Design review of a minibinder against 2-amino-4-hydroxy-6-hydroxymethyldihydropteridine pyrophosphokinase

The starting design is a 64-residue minibinder that sets a helix and a three-stranded sheet against 2-amino-4-hydroxy-6-hydroxymethyldihydropteridine pyrophosphokinase, an enzyme of folate synthesis. All structures and binding effects described here are computed predictions, not measurements.

Target: MVKQEIYVALGSNLGDRLANIRKAIELMKGEGIEIIDESSIYETEPVGYKEQGWFLNSVVKGKTELSPGRLWKRLEKIEKSIGKEREIKWGPRIIDLDILFYENKILNGKQLQIPHSELHKRKFVLVPLEEIALELVHPVLKKTISELLRDLKDNSQVELLLRQ

Starting design: MSERLREYLRRLRRRYRGPNYRVELRYDDEDERRYIIDVFYREDEKSRFKNSLRIRVRPEYLEQ

The binder's third strand runs beside the target's C-terminal strand, where binder Arg56 makes a backbone hydrogen bond with target Leu160 and binder Val57 rests on the same leucine. Just beyond, binder Arg58 forms salt bridges with target Glu43 and Glu159. From the helix, Tyr8 hydrogen-bonds to target Tyr42, while Arg11 and Arg15 pair with target Glu131 and Glu130, respectively. Binder Tyr21 and Tyr41 meet target Arg150.

Each round makes mutations in the best binder so far, called the reference, and is judged against it.

Round 1. Tyr61→Pro with Leu62→Phe is predicted to boost binding, and the variant becomes the reference. The old tail residues lie against target Leu161 and Leu162, whereas neither replacement holds a steady contact. Binder Val57 now reaches target Leu162 and binder Arg4 reaches target Arg163, but binder Arg58 loses its bridge to Glu159 and sits near the target's like-charged Arg17. These mixed changes do not clearly explain the gain.

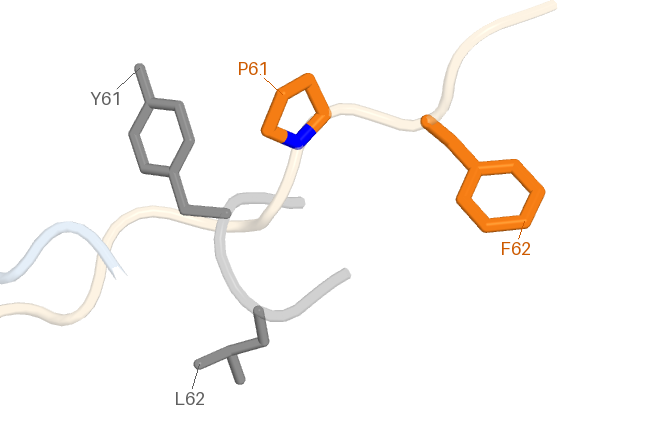
Tyr61→Pro and Leu62→Phe are overlaid on the new pose with old side chains gray and new ones orange; target residues, blue in these close-ups, are too distant to appear. Only one of the repeated predictions is pictured each time, with dashes for its possible hydrogen bonds; the discussion ignores those that don't recur across predictions.

Round 2. With Tyr21→Gln and Arg34→Tyr, the design is far less likely to bind, by the model. In the reference, Tyr21 hydrogen-bonds to target Arg150 and Arg34 forms a salt bridge with target Glu159. The variant has no reliable placement on the target. Shortening one side chain and neutralizing the other may remove two polar anchors at once.

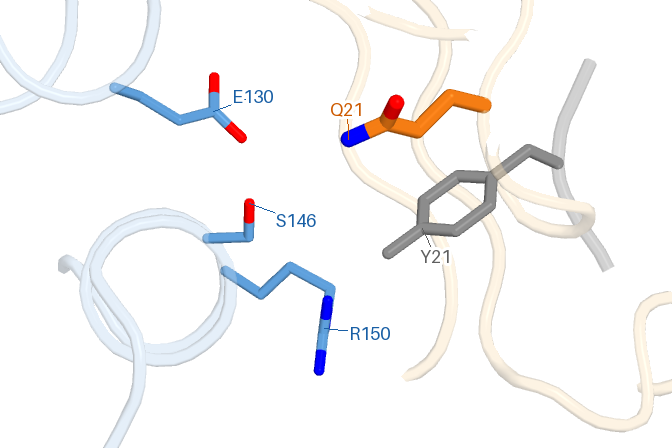
Tyr21→Gln is laid onto the earlier pose beside target Glu130, Ser146 and Arg150.

Round 3. The pair Arg56→Trp and Val57→Lys scores far below the reference. Arg56 ties its backbone to target Val158 and Leu160, and Val57 nestles against target Leu160 and Leu162. The model cannot dock the variant with confidence. A charged lysine among leucines, or a bulky ring at the paired strands, could each be responsible.

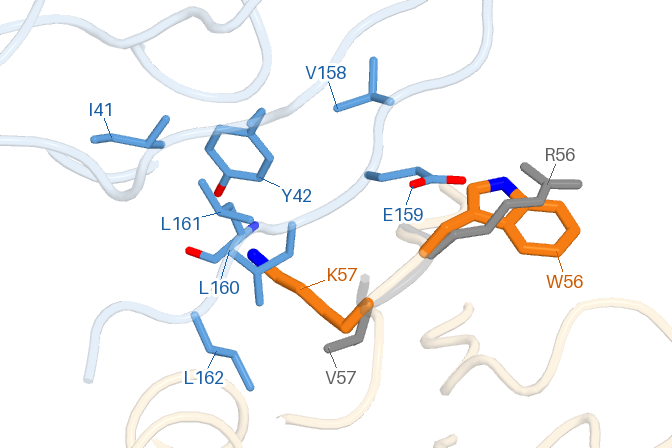
Arg56→Trp and Val57→Lys are laid onto the earlier pose near target Tyr42 and Val158 through Leu162.

Round 4. Ile55→Val and Arg58→Met together are predicted to diminish binding sharply, leaving no dependable pose. Ile55, on the third strand, only grazes target Tyr42, Val158 and Leu160. Arg58 has a salt bridge to target Glu43 that neutral methionine cannot make. That is the more visible loss, though the smaller valine may also matter.

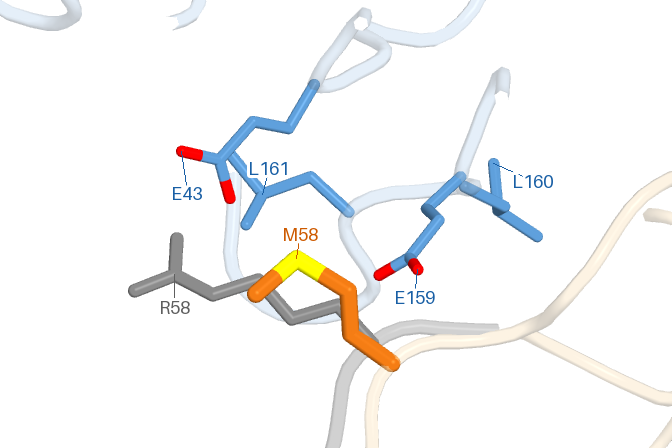
Arg58→Met is shown with target Glu43, Glu159, Leu160 and Leu161.

Round 5. Tyr41→Gln plus Glu60→His scores below the reference. On the second strand, Gln41 still leans on target Arg150, but binder Tyr21 loses its hydrogen bond to that arginine. In the tail, His60 gives up the contact Glu60 has with target Leu162. Binder Arg58 regains its bridge to Glu159, evidently without making up the difference. An aromatic ring at position 41 may help hold the target's arginine in place.

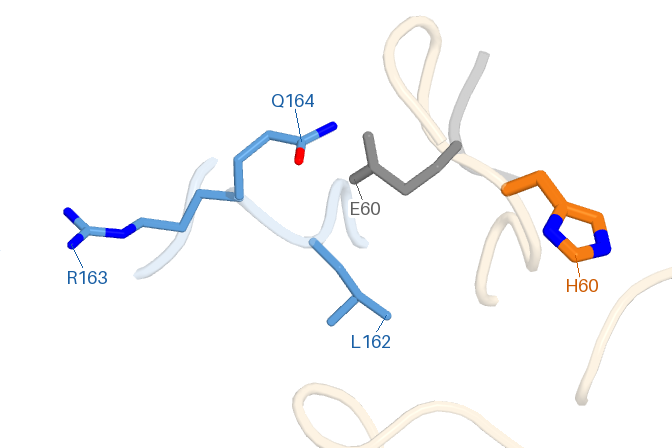
Glu60→His is shown with target Leu162, Arg163 and Gln164.

Round 6. Arg11→Asn and Tyr41→Phe yield a design that is more likely to bind, by the model, and both carry forward. Phe41 lies against target Arg150 as the tyrosine does, suggesting that the hydroxyl is unnecessary. Asn11 drops the helix's salt bridge to target Glu131, while binder Arg56 picks up a hydrogen bond to target Gln157. The lost bridge appears dispensable, but neither mutation can be credited alone.

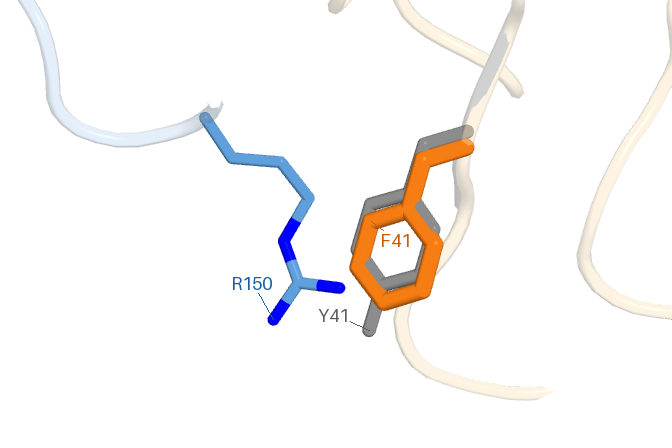
Tyr41→Phe is shown beside target Arg150.

Round 7. Combining Ile55→Val with Arg56→Glu is predicted to diminish binding greatly. In the reference, Arg56 hydrogen-bonds to target Gln157 and pairs its backbone with target Val158 and Leu160. Glutamate could keep the backbone bonds in principle, but it brings negative charge close to target Glu159. The variant's position is unresolved, so repulsion is only an inference, and trimming Ile55 is again a possible contributor.

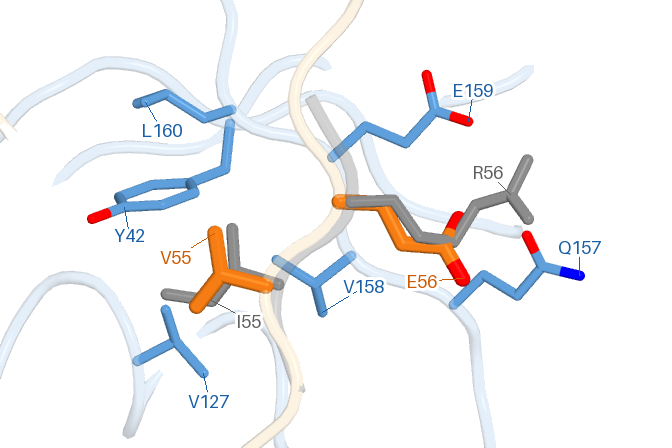
Ile55→Val and Arg56→Glu are laid onto the earlier pose near target Tyr42, Val127 and Gln157 through Leu160.

Round 8. The Leu5→Phe, Ile55→Phe variant scores far below the reference. Leu5, in the helix, touches target Leu162, and Ile55 brushes target Val127, Val158 and Leu160. Both sites stay hydrophobic, yet no convincing complex emerges. The larger rings may crowd the interface or the binder's own core.

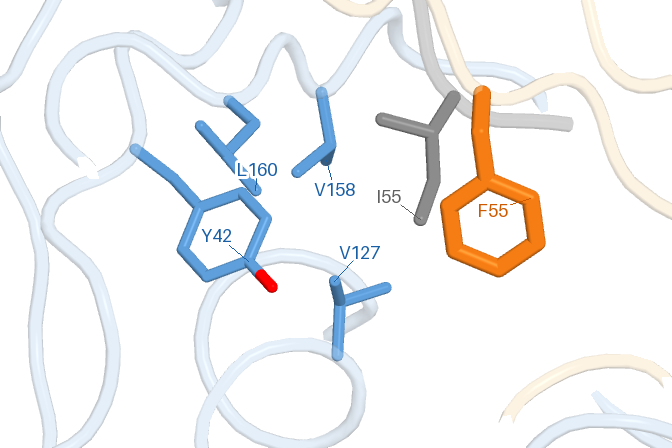
Ile55→Phe is shown with target Tyr42, Val127, Val158 and Leu160.

Round 9. Phe41→Tyr with Ile55→Asn makes the design much less likely to bind, by the model, and its docking becomes uncertain. Earlier references accommodate Tyr41 against target Arg150, so suspicion falls mainly on Asn55, a polar amide facing target Val127, Val158 and Leu160. Smaller, larger and polar replacements for Ile55 have now all accompanied large losses. Its shape may matter more than its light contacts suggest.

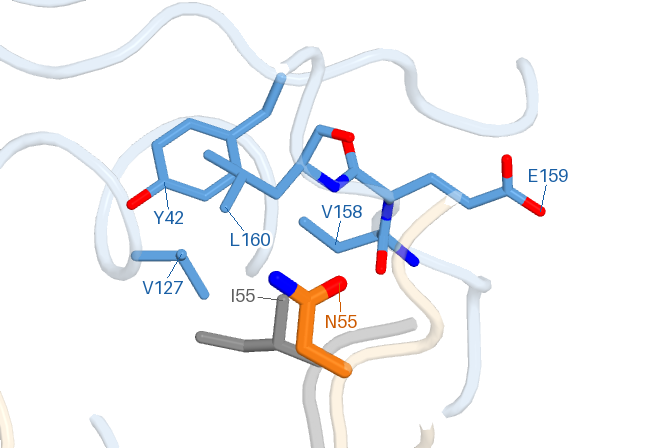
Ile55→Asn is laid onto the earlier pose near target Tyr42, Val127, Val158 and Leu160.

Round 10. Arg56→Lys and Arg58→Ile are predicted to diminish binding substantially. Lys56 keeps the hydrogen bond to target Gln157 and the backbone link to Leu160, but loses the one to Val158. Ile58 makes a backbone bond to target Leu160 and touches Leu161, while forfeiting the salt bridges to Glu43 and Glu159. Nonpolar contact seems a poor substitute for charge pairing here, though the reduced strand pairing at position 56 may share the cost.

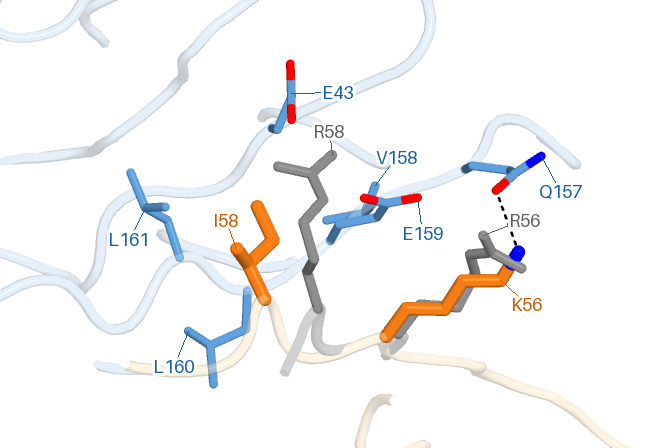
Arg56→Lys and Arg58→Ile are shown with target Glu43 and Gln157 through Leu161.

Round 11. Leu53→Glu paired with Arg58→Lys scores far below the reference, and the model finds no trustworthy arrangement. Leu53, on the third strand, meets target Leu149, a nonpolar partner ill suited to glutamate. Lys58 keeps the positive charge but lacks the broad guanidinium group with which arginine spans target Glu43 and Glu159. Either change could account for the result.

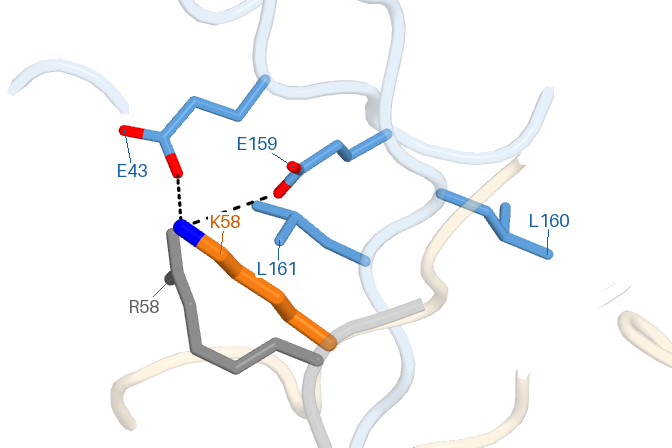
Arg58→Lys is shown with target Glu43, Glu159, Leu160 and Leu161.

Round 12. Lys50→Arg and Ser52→Val, both on the third strand, are predicted to boost binding and join the reference. Val52 rests on target Arg150 as serine does, offering more nonpolar surface and a stronger preference for strands. Arg50 just reaches target Arg150 and Asp151, where lysine has no lasting contact. Binder Leu5 loosens its hold on target Leu162. A steadier strand is a plausible explanation, as the contacts change little.

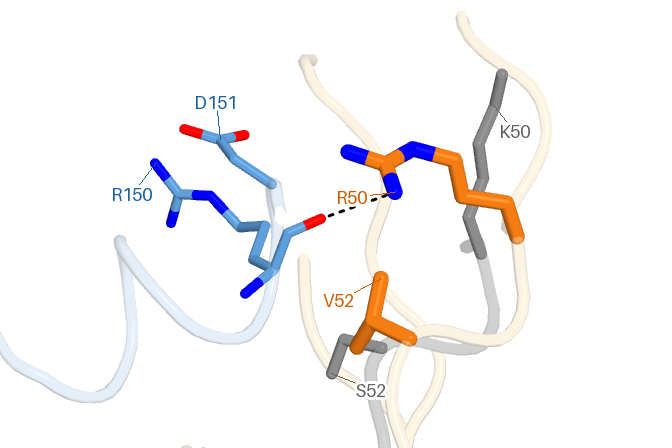
Lys50→Arg and Ser52→Val are shown with target Arg150 and Asp151.

Round 13. With Arg15→Leu and Val57→Phe, the binder is far less likely to bind, by the model. Arg15, in the helix, lies across target Glu130, Glu131 and Leu134 and forms a salt bridge with Glu130, which leucine cannot do. Phenylalanine may also be too large for Val57's place against target Leu160 and Leu162. With no credible pose for the variant, both explanations remain open.

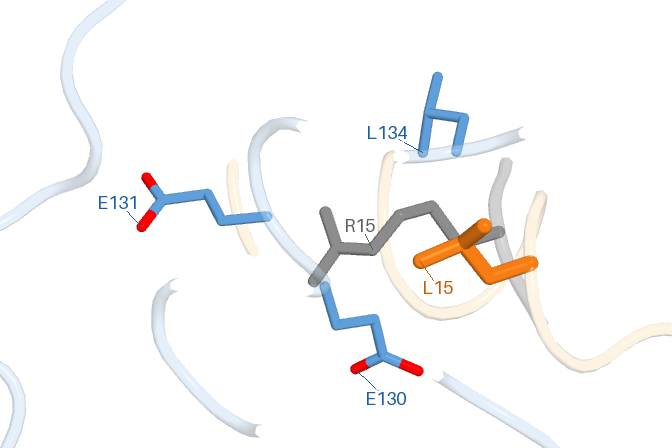
Arg15→Leu is shown with target Glu130, Glu131 and Leu134.

Round 14. The design carrying Arg4→Gln and Arg17→Ser scores above the reference and replaces it. In the helix, Arg4 only skims the target's last three residues, whereas Gln4 hydrogen-bonds to the backbone of target Leu161 and Arg163 and sits against Leu162. Binder loop position 17 has no steady contact with either side chain. Binder Arg56, Pro61 and Phe62 gain packing on target Gln157, Gln164 and Leu56, respectively. A neutral amide plausibly suits this exposed backbone next to a target arginine, although Ser17 may help indirectly.

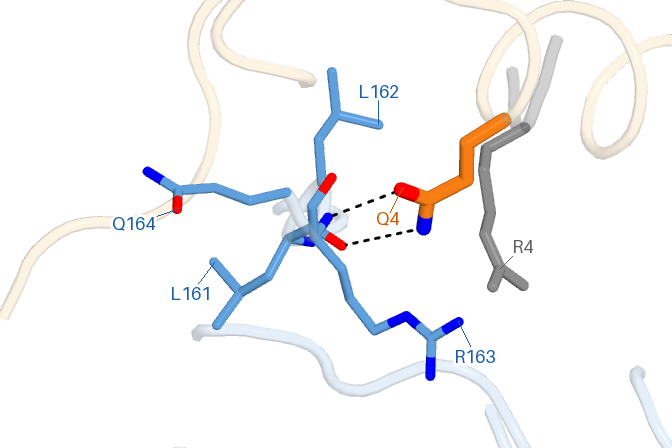
Arg4→Gln is shown with target Leu161, Leu162, Arg163 and Gln164.

Round 15. Leu5→Phe with Pro61→Tyr is predicted to diminish binding. Both new rings settle on target Leu160 and Leu162, and Tyr61 hydrogen-bonds to the Leu162 backbone, leaving proline's place by Arg163 and Gln164. Meanwhile binder Val57 loses both leucines, Arg15 loses its bridge to target Glu130, and binder Glu32 approaches the like-charged target Glu159. The rings seem to displace existing contacts. Phe5 does allow a pose here, which casts more suspicion on Phe55 in round 8.

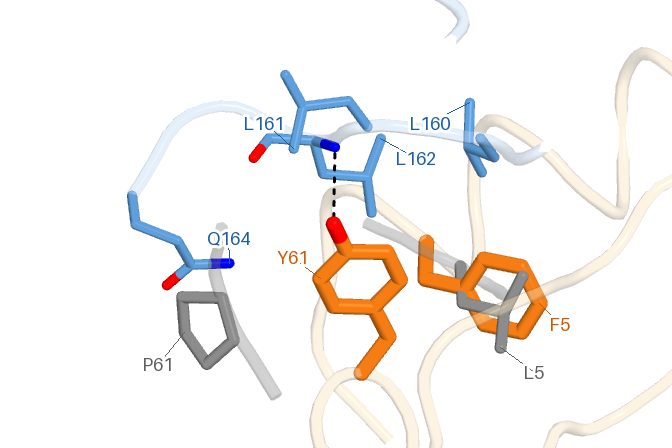
Leu5→Phe and Pro61→Tyr are shown with target Leu160, Leu161, Leu162 and Gln164, the old binder overlaid on the new pose.

Round 16. Ser2→Ile and Glu45→Pro leave the design less likely to bind, by the model. Ser2 makes only glancing contact with target Leu162, and Ile2 has no stable partner. Loop position 45 has no steady target contact before or after. The interface offers little explanation, though proline might strain the binder's loop.

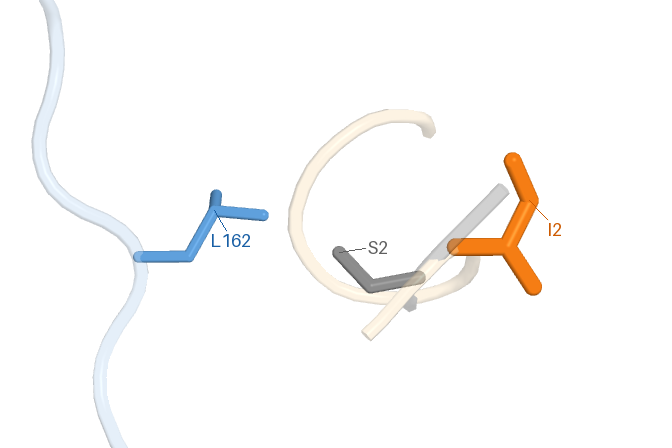
Ser2→Ile is shown beside target Leu162.

The best design overall comes from round 14. It scores far above the start, and its interface is predicted with confidence. It carries Arg4→Gln, Arg11→Asn, Arg17→Ser, Tyr41→Phe, Lys50→Arg, Ser52→Val, Tyr61→Pro and Leu62→Phe.

Final design: MSEQLREYLRNLRRRYSGPNYRVELRYDDEDERRYIIDVFFREDEKSRFRNVLRIRVRPEPFEQ

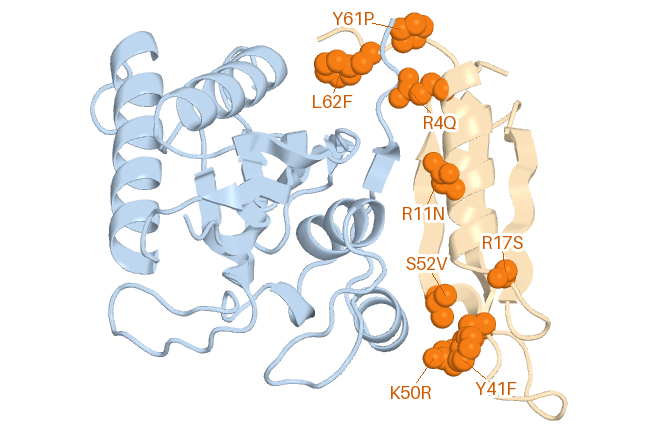
The whole final complex shows the target in pale blue and the binder in pale orange, with side chains that differ from the start as orange spheres.

Because every round changes two residues, the preferences at single positions are inferences. The predictions favor a binder strand that pairs with the backbone of target Val158 and Leu160, with Ile55, Arg56, Val57 and Arg58 left intact. Target Glu43, Glu159 and Glu130 are best met by arginines, here binder Arg58, Arg34 and Arg15, with Tyr16 also hydrogen-bonding to Glu130. Target Arg150 suits aromatic and nonpolar neighbors, supplied by binder Tyr21, Phe41 and Val52, and binder Tyr8 links target Tyr42 with Leu160.

At the target's C-terminus, the predictions favor a neutral hydrogen-bonding side chain at binder position 4 and a tail with Pro61 and Phe62. In the final model, Phe62 lies on target Leu56 and Leu161, and binder Gln64 reaches the backbone of target Gly15, Arg17 and Leu18. The salt bridge to target Glu131 appears optional. The changes to avoid are removing the anchoring arginines, placing negative charge near target Glu159, putting charged or polar groups at binder positions 53, 55 or 57, and crowding target Leu160 and Leu162 with additional large rings.